Side-chain edits in an antibody Fv against a YybH family protein

The starting design is an antibody Fv modelled against a YybH family protein from Alphaproteobacteria, lying across the target's strands and an adjoining loop. All structures and binding outcomes here come from computation, and none has been measured.

Target: MRHGDATFNQGDAKTVASLYIDDAMLLPPTHDVIEGTAGIEQFFTGVIGSGATDHTLQPIRIVEDDDTVVAAARWTAKGKDQDGVATTFQGMATHVFEKQDDGSLKLGLHTFN

Starting design: VH: DVQLQESGPGLVKPSQSLSLTCSVTGYSITSGKFWNWIRQFPGNKLEWMGYISYEGKTLYNPSLKNRVSITRDTSKNQFFLKLNSVTAEDTARYYCTRIHRLIMYWGQGTLVTVSA VL: DIVMTQSQKFMSTSVGDRVSITCKASQNVYVFPAWYQQKPGQSPKLLIYSAIIRFTGVPDRFTGSGSGTDFTLTINNMKSEDLADYFCQQTLEAFRTFGAGTKLELK

Predicted complex (target, then binder):
């Protein structure tokens, strides 16, 4: 069943954006380069507004060095195709987390297809 | 092989201060990492109390307010916990830990009982 | 604070069984839960970090899965030495938080 990003699955684009650093970059399948949390929030507002739900990630590989964590995963989400028919979307995602001065992690780069 | 060992009094009276030492061998506490105190209450609940970083910066659990302080002596490769104004609710097993990347390494823990 | 919830305090099982212990985070912690095993009188021992990575020396019958908010520790082919308390922890924030634990018992 659904495993999820509770923030995304709750439909709160502002909370999703808060998980990114201020100058983070998002590279979505639209091929737009989106920078900063305001743009990222706007992007996810659109995704949520289109009816996307049940977002899940299935981790494949995680690599850590001193300053970063890179996570590769498969993702899925439920939504509607261009004809309004319920469908499951899927793809691959890479999340690059940056370690903050206090030892916490935030997203600096997110790409998905 | 990094080792962490807690030491200090096992019995503390209410309203006094609890003081514990973590002795670290095999790695310098100034070379990196985050050096934490975590306690485990009767009933097994775990609570992160705070850390001192390799640079000497501290971060504390807000629920402990201003009762907690964490300090270090780099010449002895030790860091310390002080918890003020203790009550019986502070009875727990106290662990010192080291975080390296995503991995937390634990000492053996020392039981502290707060009782008259 | 990120609250980590283990809804089952106790689980009864038998040697040879497949056991799944769950943990739910109050907000997205991505791939940053860790799982610990604790036996009486011992400190917690790391089993799984980054949701899916087994720590060195941990038998492959222990697997972790999940991301986001819903996480599972699975023990395949349960053995008597696996009777212990199991805790999840989030490692996303410096302010570490832990589940209340799940105690694994024989039927």
């Amino acid at each position: 069943m659904r495993h999820g990003d509770a923030t995304f699955n709750q439909g709160d684009a502002k909370t999703v954006a808060s998980l990114y650093i201020d100058d983070a970059m998002l590279l979505p399948p639209t091929h737009d380069v989106i920078e900063g949390t305001a743009g990222i929030e706007q992007f996810f507002t659109g995704v949520i507004g289109s009816g996307a739900t049940d977002h899940t990630l299935q981790p494949i590989r995680i690599v850590e060095d001193d300053d970063t964590v890179v996570a590769a995963a498969r993702w899925t989400a439920k939504g509607k195709d261009q004809d309004g028919v319920a469908t499951t979307f899927q793809g691959m995602a890479t999340h690059v987390f940056e370690k903050q001065d206090d030892g916490s992690l935030k997203l600096g780069l997110h790409t998905f297809n | 092989d990094v080792q962490l060992q807690e030491s200090g009094p096992g019995l503390v009276k209410p309203s006094q201060s609890l003081s514990l030492t973590c002795s670290v061998t095999g790695y310098s506490i100034t070379s990196g990492k985050f050096w934490n105190w975590i306690r485990q209450f009767p009933g097994n609940k775990l609570e992160w109390m705070g850390y001192i970083s390799y640079e000497g910066k501290t971060l504390y659990n807000p629920s402990l307010k201003n009762r907690v302080s964490i300090t270090r002596d780099t010449s002895k490769n030790q860091f310390f916990l002080k918890l003020n104004s203790v009550t019986a609710e502070d009875t727990a097993r106290y662990y010192c830990t080291r975080i390296h990347r995503l991995i937390m390494y634990w000492g053996q823990g020392t039981l502290v009982t707060v009782s008259a | 604070d990120i609250v980590m919830t283990q809804s089952q305090k106790f689980m009864s099982t038998s040697v040879g069984d497949r056991v799944s212990i769950t943990c739910k985070a109050s907000q997205n912690v991505y791939v940053f839960p860790a799982w610990y095993q604790q036996k009486p009188g011992q400190s917690p021992k790391l089993l799984i970090y980054s949701a899916i990575i087994r720590f060195t020396g941990v038998p492959d019958r222990f697997t972790g899965s999940g991301s986001g908010t819903d996480f599972t520790l699975t023990i395949n082919n349960m053995k008597s030495e696996d009777l212990a308390d199991y805790f999840c922890q989030q490692t996303l924030e410096a302010f570490r938080t832990f589940g209340a634990g799940t105690k694994l018992e024989l039927k």

Numbering runs sequentially along each chain, not by an antibody scheme. Binder residues are marked heavy or light, and unmarked residues are the target's.

The light chain covers a largely hydrophobic surface, from Pro59 and Ile62 across Val69, Phe97, Leu105 and Leu107 to the helix residue Leu19. The heavy chain meets the acidic stretch from Glu64 to Asp66 and the loop at Asp102, whose backbone hydrogen-bonds to heavy Tyr51. Each mutant is made from and compared with the baseline, the best design so far.

1. Light Y30W/V31A/A94E changes three contact residues. Light Tyr30 lies against Leu19, His95, Phe97 and Leu107, light Val31 against Pro59 and Ile62, and light Ala94 against Asp102. Predicted affinity falls sharply, and the baseline stays. No reliable pose emerges. A crowded tryptophan, reduced packing from alanine and a glutamate repelled by Asp102 are all plausible causes.

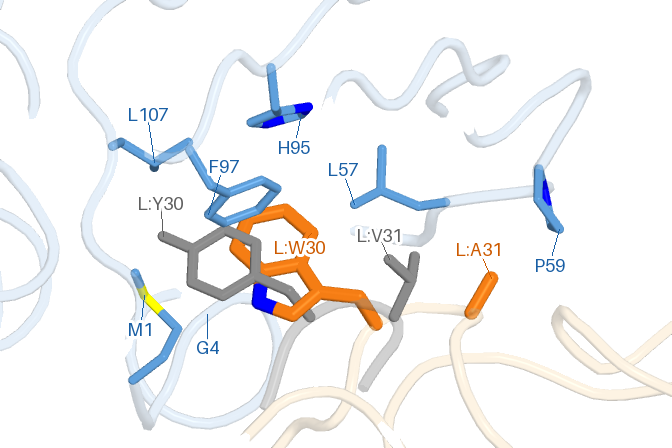
Light Y30W/V31A near target Pro59, His95, Phe97 and Leu107, with old side chains gray, new ones orange and target residues blue. These views use one predicted model apiece and draw its polar contacts as dashes; some don't hold up in repeat predictions, and the text doesn't count them.

2. Light I52Y/L92G replaces light Ile52, which rests on Pro59 and Ile62, and light Leu92, which contacts Leu105 and forms a backbone hydrogen bond with it. The mutant is strongly disfavored by the calculation and is dropped. Its placement is uncertain. Glycine could still make that bond, but it removes the packing and may loosen the loop; the tyrosine may also fit poorly.

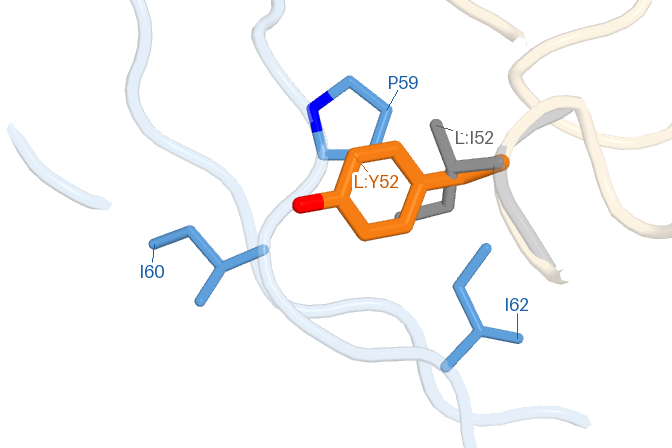
Light I52Y, laid onto the baseline pose, with target Pro59, Ile60 and Ile62.

3. Heavy F34W with light I52V enlarges the ring touching Asp102 and Gly103 and shortens the side chain over Pro59 and Ile62. The modelled interaction gets weaker, so neither edit is kept. The tryptophan retains only Gly103 and the valine only Pro59, while light Ser67 loses Pro59 and light Ala94 loses Asp102. Thinner packing on both sides probably explains the decline.

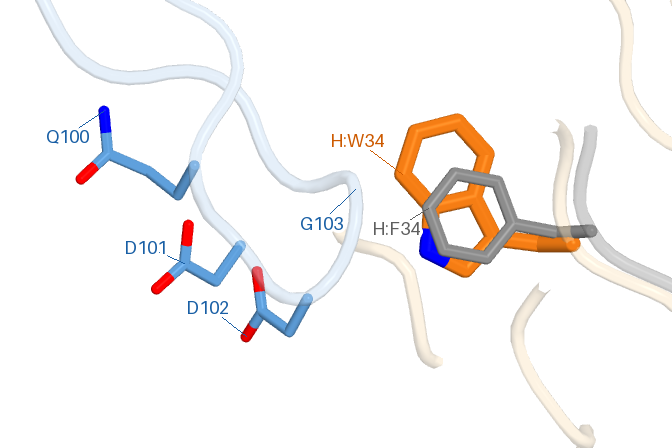
Heavy F34W beside target Gln100, Asp101, Asp102 and Gly103.

4. Heavy L102I with light V31L makes two conservative swaps. Heavy Leu102 touches Glu64 and Val69 and hydrogen-bonds to Glu64 through its backbone; light Val31 sits on Pro59 and Ile62. Predicted affinity is essentially unchanged, and the baseline stands. The isoleucine keeps Glu64 but gives up Val69, the leucine keeps both partners, and light Ser67 slips off Pro59. Similar aliphatic shapes seem tolerated here.

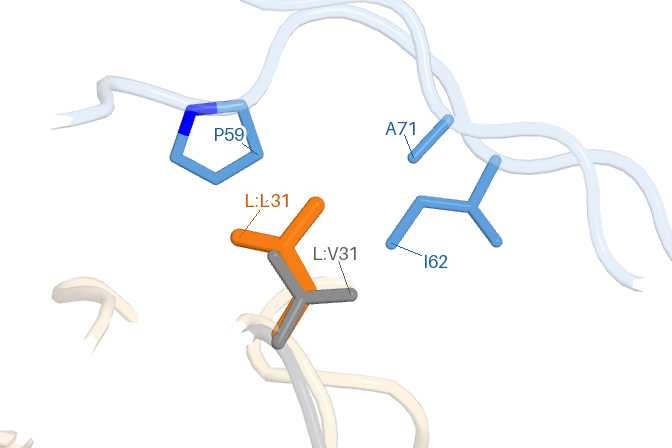
Light V31L with target Pro59, Ile62 and Ala71.

5. Heavy L102H with light V31S/L92F alters the aliphatic residues facing Glu64 and Val69, Pro59 and Ile62, and Leu105, respectively. This mutant underperforms badly in silico and is set aside. Without a dependable pose, no single edit can be blamed, though histidine and serine both bring polarity to hydrophobic contacts.

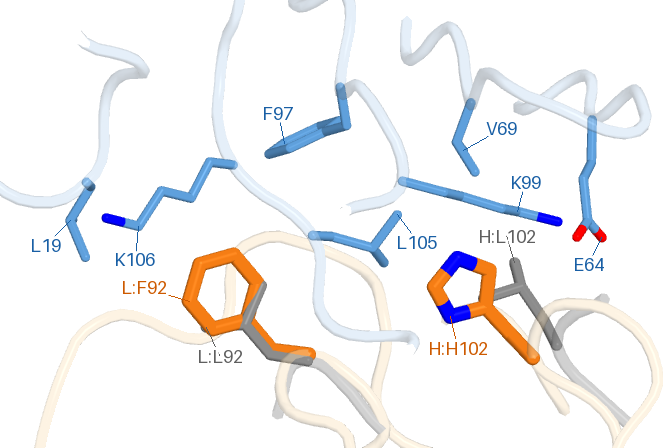
Heavy L102H and light L92F, laid onto the baseline pose, with target Glu64, Val69, Phe97 and Leu105.

6. Heavy F34L/L102F removes the ring beside Asp102 and Gly103 and adds one at the position facing Glu64 and Val69. The modelled interaction gets much weaker, leaving the baseline in place. The complex has no convincing arrangement. Leucine may cover the loop less well than a flat ring, or phenylalanine may be too bulky near Val69.

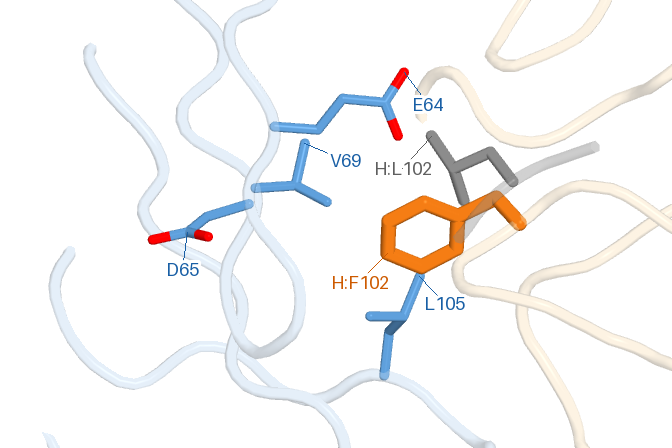
Heavy L102F near target Glu64, Asp65, Val69 and Leu105.

7. Heavy L59M with light Y30R changes a residue with no lasting target contact and the tyrosine set among Leu19, His95, Phe97 and Leu107. Predicted affinity falls, and the edits are discarded. The methionine makes no steady contact either. The arginine reaches Leu19 and Phe97 but misses His95 and Leu107, and light Ala94 loses Asp102. A flexible, charged side chain probably fills this mostly nonpolar site less well than a ring.

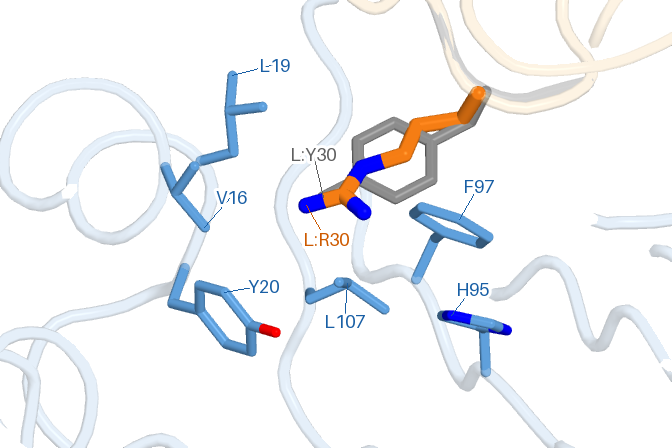
Light Y30R among target Leu19, His95, Phe97 and Leu107.

8. Light V31I/F32T extends the valine on Pro59 and Ile62 and replaces light Phe32, which lies on Val69, Phe97 and Leu105. The pair is heavily disfavored by the calculation and is not retained. No trustworthy pose results. Since position 31 accepted leucine in mutant 4, the likelier cause is the small, polar threonine leaving a hydrophobic patch uncovered.

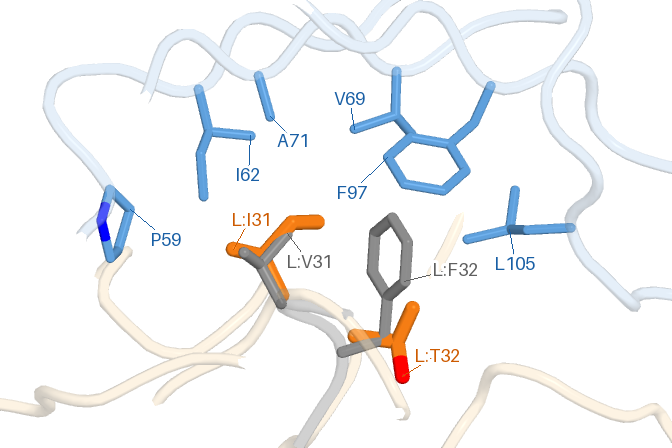
Light V31I/F32T with target Pro59, Ile62, Val69, Phe97 and Leu105.

9. Heavy R101Y with light I53T replaces an arginine that touches Glu64 and Asp65 and forms a salt bridge to Asp66, along with an isoleucine resting on Ile62. Predicted affinity rises, and this mutant becomes the baseline. Heavy Tyr101 finds different partners, lying against Lys99 and Gly103 and hydrogen-bonding to the Gln100 backbone. The threonine only grazes Ile62, and light Ala94 shifts from Asp102 to Gly103. The tyrosine's contacts may be worth more than the salt bridge, although neither edit is tested alone.

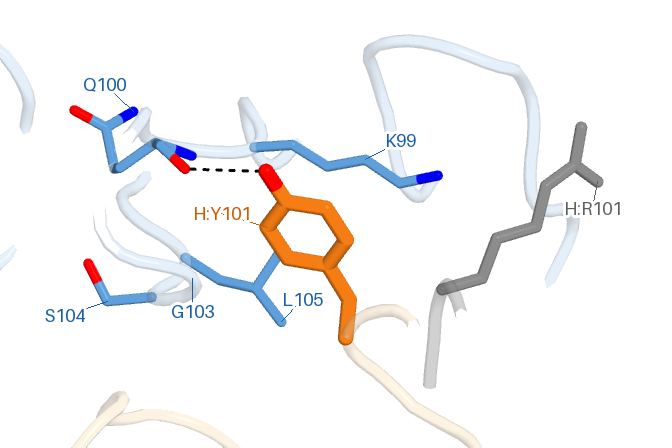
Heavy R101Y, with the old binder laid onto the new pose, beside target Lys99, Gln100 and Gly103.

10. Light I52F/R96K puts a ring in place of the isoleucine on Pro59 and Ile62 and swaps an arginine that only brushes Gly103. The mutant underperforms in silico, so the baseline holds. The phenylalanine keeps both partners and adds Arg61, while the lysine remains marginal. Heavy Tyr101 gains Leu105, and light Ala94 returns from Gly103 to Asp102. These contacts do not explain the decline.

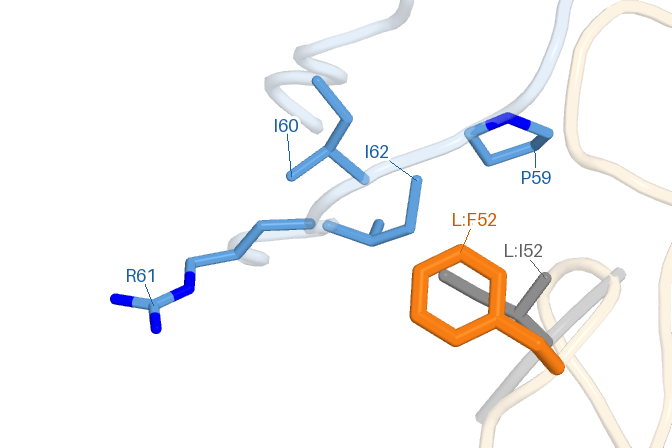
Light I52F with target Pro59, Ile60, Arg61 and Ile62.

11. Heavy F34Q with light F32I/T91I removes the ring at Asp102 and Gly103 and the ring on Val69, Phe97 and Leu105, and changes a threonine at the fringe of Leu105. Predicted affinity drops steeply, and nothing is carried forward. The binder has no well-defined position. Losing two broad aromatic surfaces is a plausible reason.

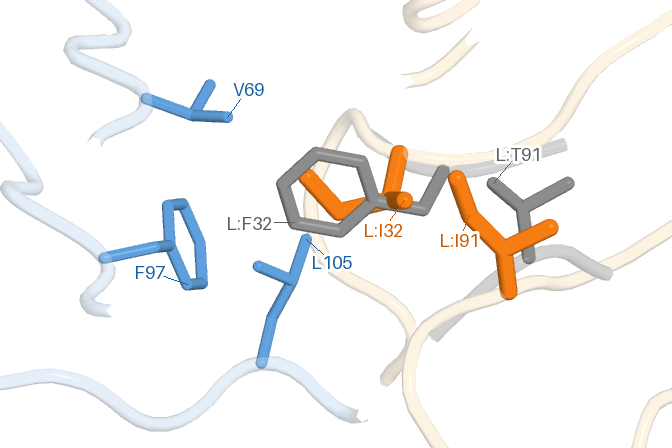
Light F32I/T91I near target Val69, Phe97 and Leu105.

12. Heavy Y101S with light E93L/R96T shrinks the tyrosine at Lys99, Gln100 and Gly103 and alters two residues that skim Ser104 and Gly103, respectively. The modelled interaction becomes far weaker, and the baseline is kept. The pose is unresolved. Serine probably cannot span the tyrosine's contacts, though the light edits could also disturb their own loop.

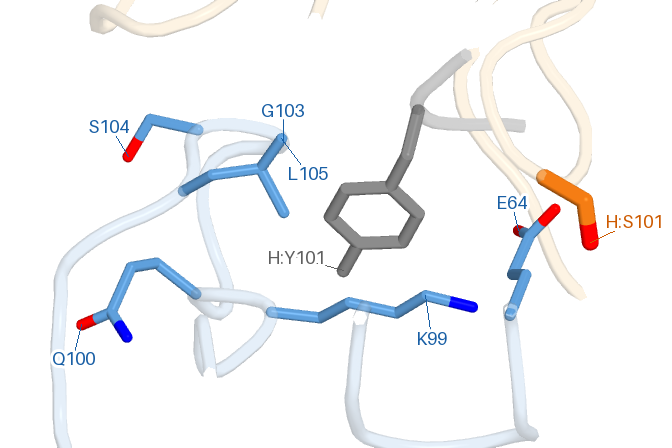
Heavy Y101S, laid onto the baseline pose, with target Lys99, Gln100 and Gly103.

13. Light N28I/Y30T changes an asparagine now only just reaching Leu19 and the tyrosine against Leu19, His95, Phe97 and Leu107. The mutant underperforms by a wide margin in silico and is dropped. No reliable complex is predicted. Threonine is probably too short to fill the space the ring occupied.

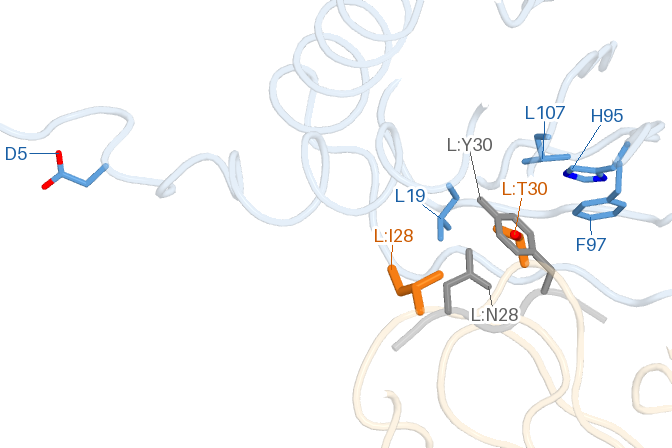
Light N28I/Y30T with target Asp5, Leu19, His95, Phe97 and Leu107.

14. Light S50F/L92I enlarges the serine touching Ile62 and reshapes the leucine that packs and hydrogen-bonds with Leu105. Predicted affinity falls a long way, so the baseline remains. The pose is too uncertain to read. Phenylalanine may not fit in a serine's space, or isoleucine's branch next to the backbone may hinder pairing with Leu105.

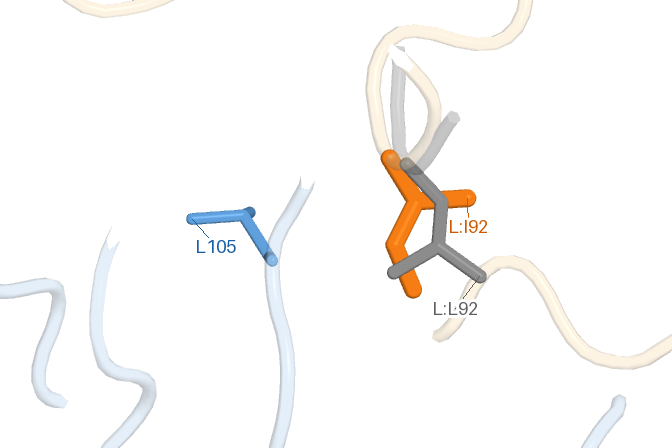
Light L92I beside target Leu105.

15. Heavy L102M with light F32W/L92H changes the leucine on Glu64 and Val69, the phenylalanine on Val69, Phe97 and Leu105, and the leucine paired with Leu105. The combination is strongly disfavored by the calculation and goes no further. It yields no settled pose. All three face the same hydrophobic patch, where tryptophan may be too large and histidine too polar.

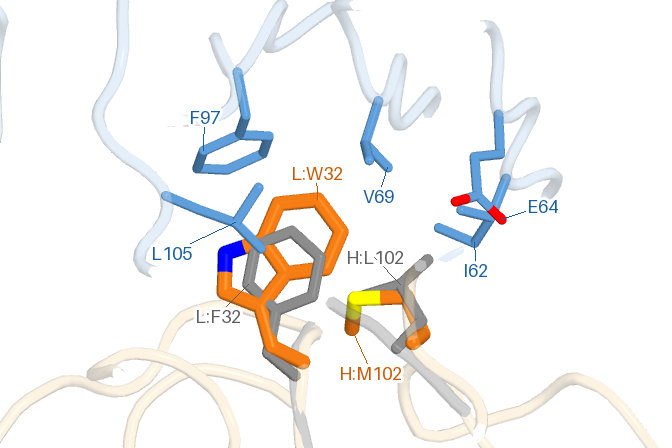
Light F32W and heavy L102M, laid onto the baseline pose, with target Glu64, Val69, Phe97 and Leu105.

16. Light Y30F/L92F removes the hydroxyl from the ring among Leu19, His95, Phe97 and Leu107 and replaces the leucine on Leu105 with a ring. The modelled interaction gets stronger, making this the new baseline. Light Phe30 keeps all of the tyrosine's partners. Light Phe92 preserves the packing and backbone bond with Leu105 and also reaches Leu19 and Phe97. Light Ala94 regains Asp102, and light Arg96 hydrogen-bonds to the Gly103 backbone. Fuller nonpolar coverage is the likely reason. L92F also appeared in mutant 5, so its effect seems to depend on the accompanying residues.

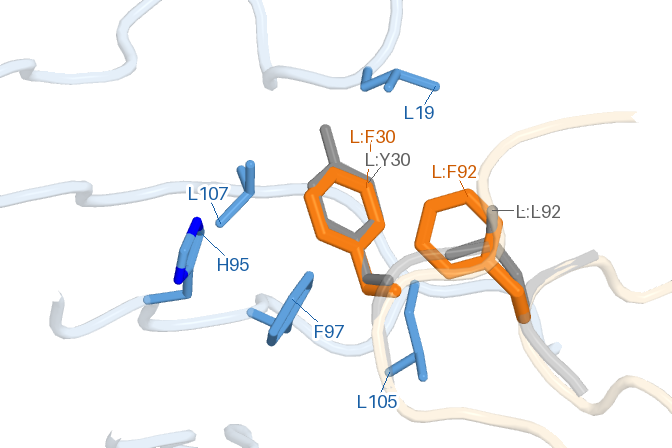
Light Y30F/L92F with target Leu19, His95, Phe97, Leu105 and Leu107.

17. Heavy Y54D with light P33V/F55H changes three CDR residues, none in steady contact with the target. The mutant outperforms the baseline in silico and replaces it. The new residues make no steady contact either, so direct interactions do not account for the gain; an effect on loop shape is possible.

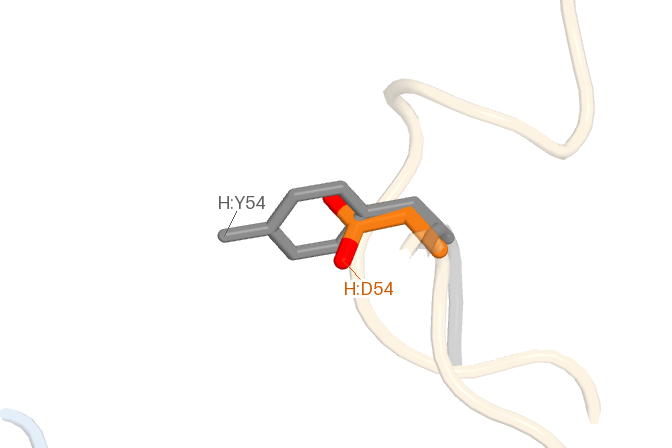
Heavy Y54D, with no target residue close enough to be drawn.

Mutant 17 is the best design overall, carrying heavy Y54D/R101Y and light Y30F/P33V/I53T/F55H/L92F. Its modelled interface is confident, and its predicted affinity is far above that of the start.

Final design: VH: DVQLQESGPGLVKPSQSLSLTCSVTGYSITSGKFWNWIRQFPGNKLEWMGYISDEGKTLYNPSLKNRVSITRDTSKNQFFLKLNSVTAEDTARYYCTRIHYLIMYWGQGTLVTVSA VL: DIVMTQSQKFMSTSVGDRVSITCKASQNVFVFVAWYQQKPGQSPKLLIYSAITRHTGVPDRFTGSGSGTDFTLTINNMKSEDLADYFCQQTFEAFRTFGAGTKLELK

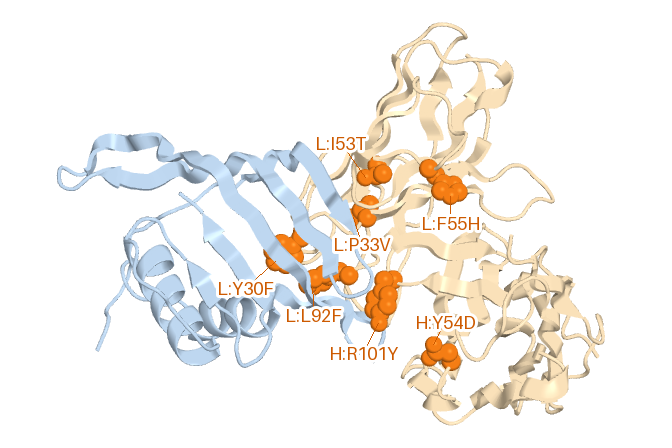
The whole final complex, with the target pale blue, the binder pale orange and side chains that differ from the start as orange spheres.

Against this target, the predictions favor phenylalanines at light 30, 32 and 92, together covering Leu19, Val69, His95, Phe97, Leu105 and Leu107, with light 92 backbone-bonded to Leu105. Over Pro59 and Ile62 they favor valine or leucine at light 31, isoleucine at light 52 and the small light Ser50. Light Ser67, in the framework, adds a hydrogen bond to the Leu57 backbone.

From Lys99 to Gly103, the favored pattern is aromatic packing with hydrogen bonds to the target backbone: heavy Phe34, Tyr51 and Tyr101, supported by light Ala94 and Arg96. Leucine or isoleucine suits heavy 102 beside Glu64, and the salt bridge to Asp66 appears dispensable.

The calculations disfavor mutants that put small, polar or charged residues on the hydrophobic surface, tryptophan in place of the contact rings, or aromatics at light 50, light 52 or heavy 102. Every mutant combines edits, so these preferences for individual positions remain inferences.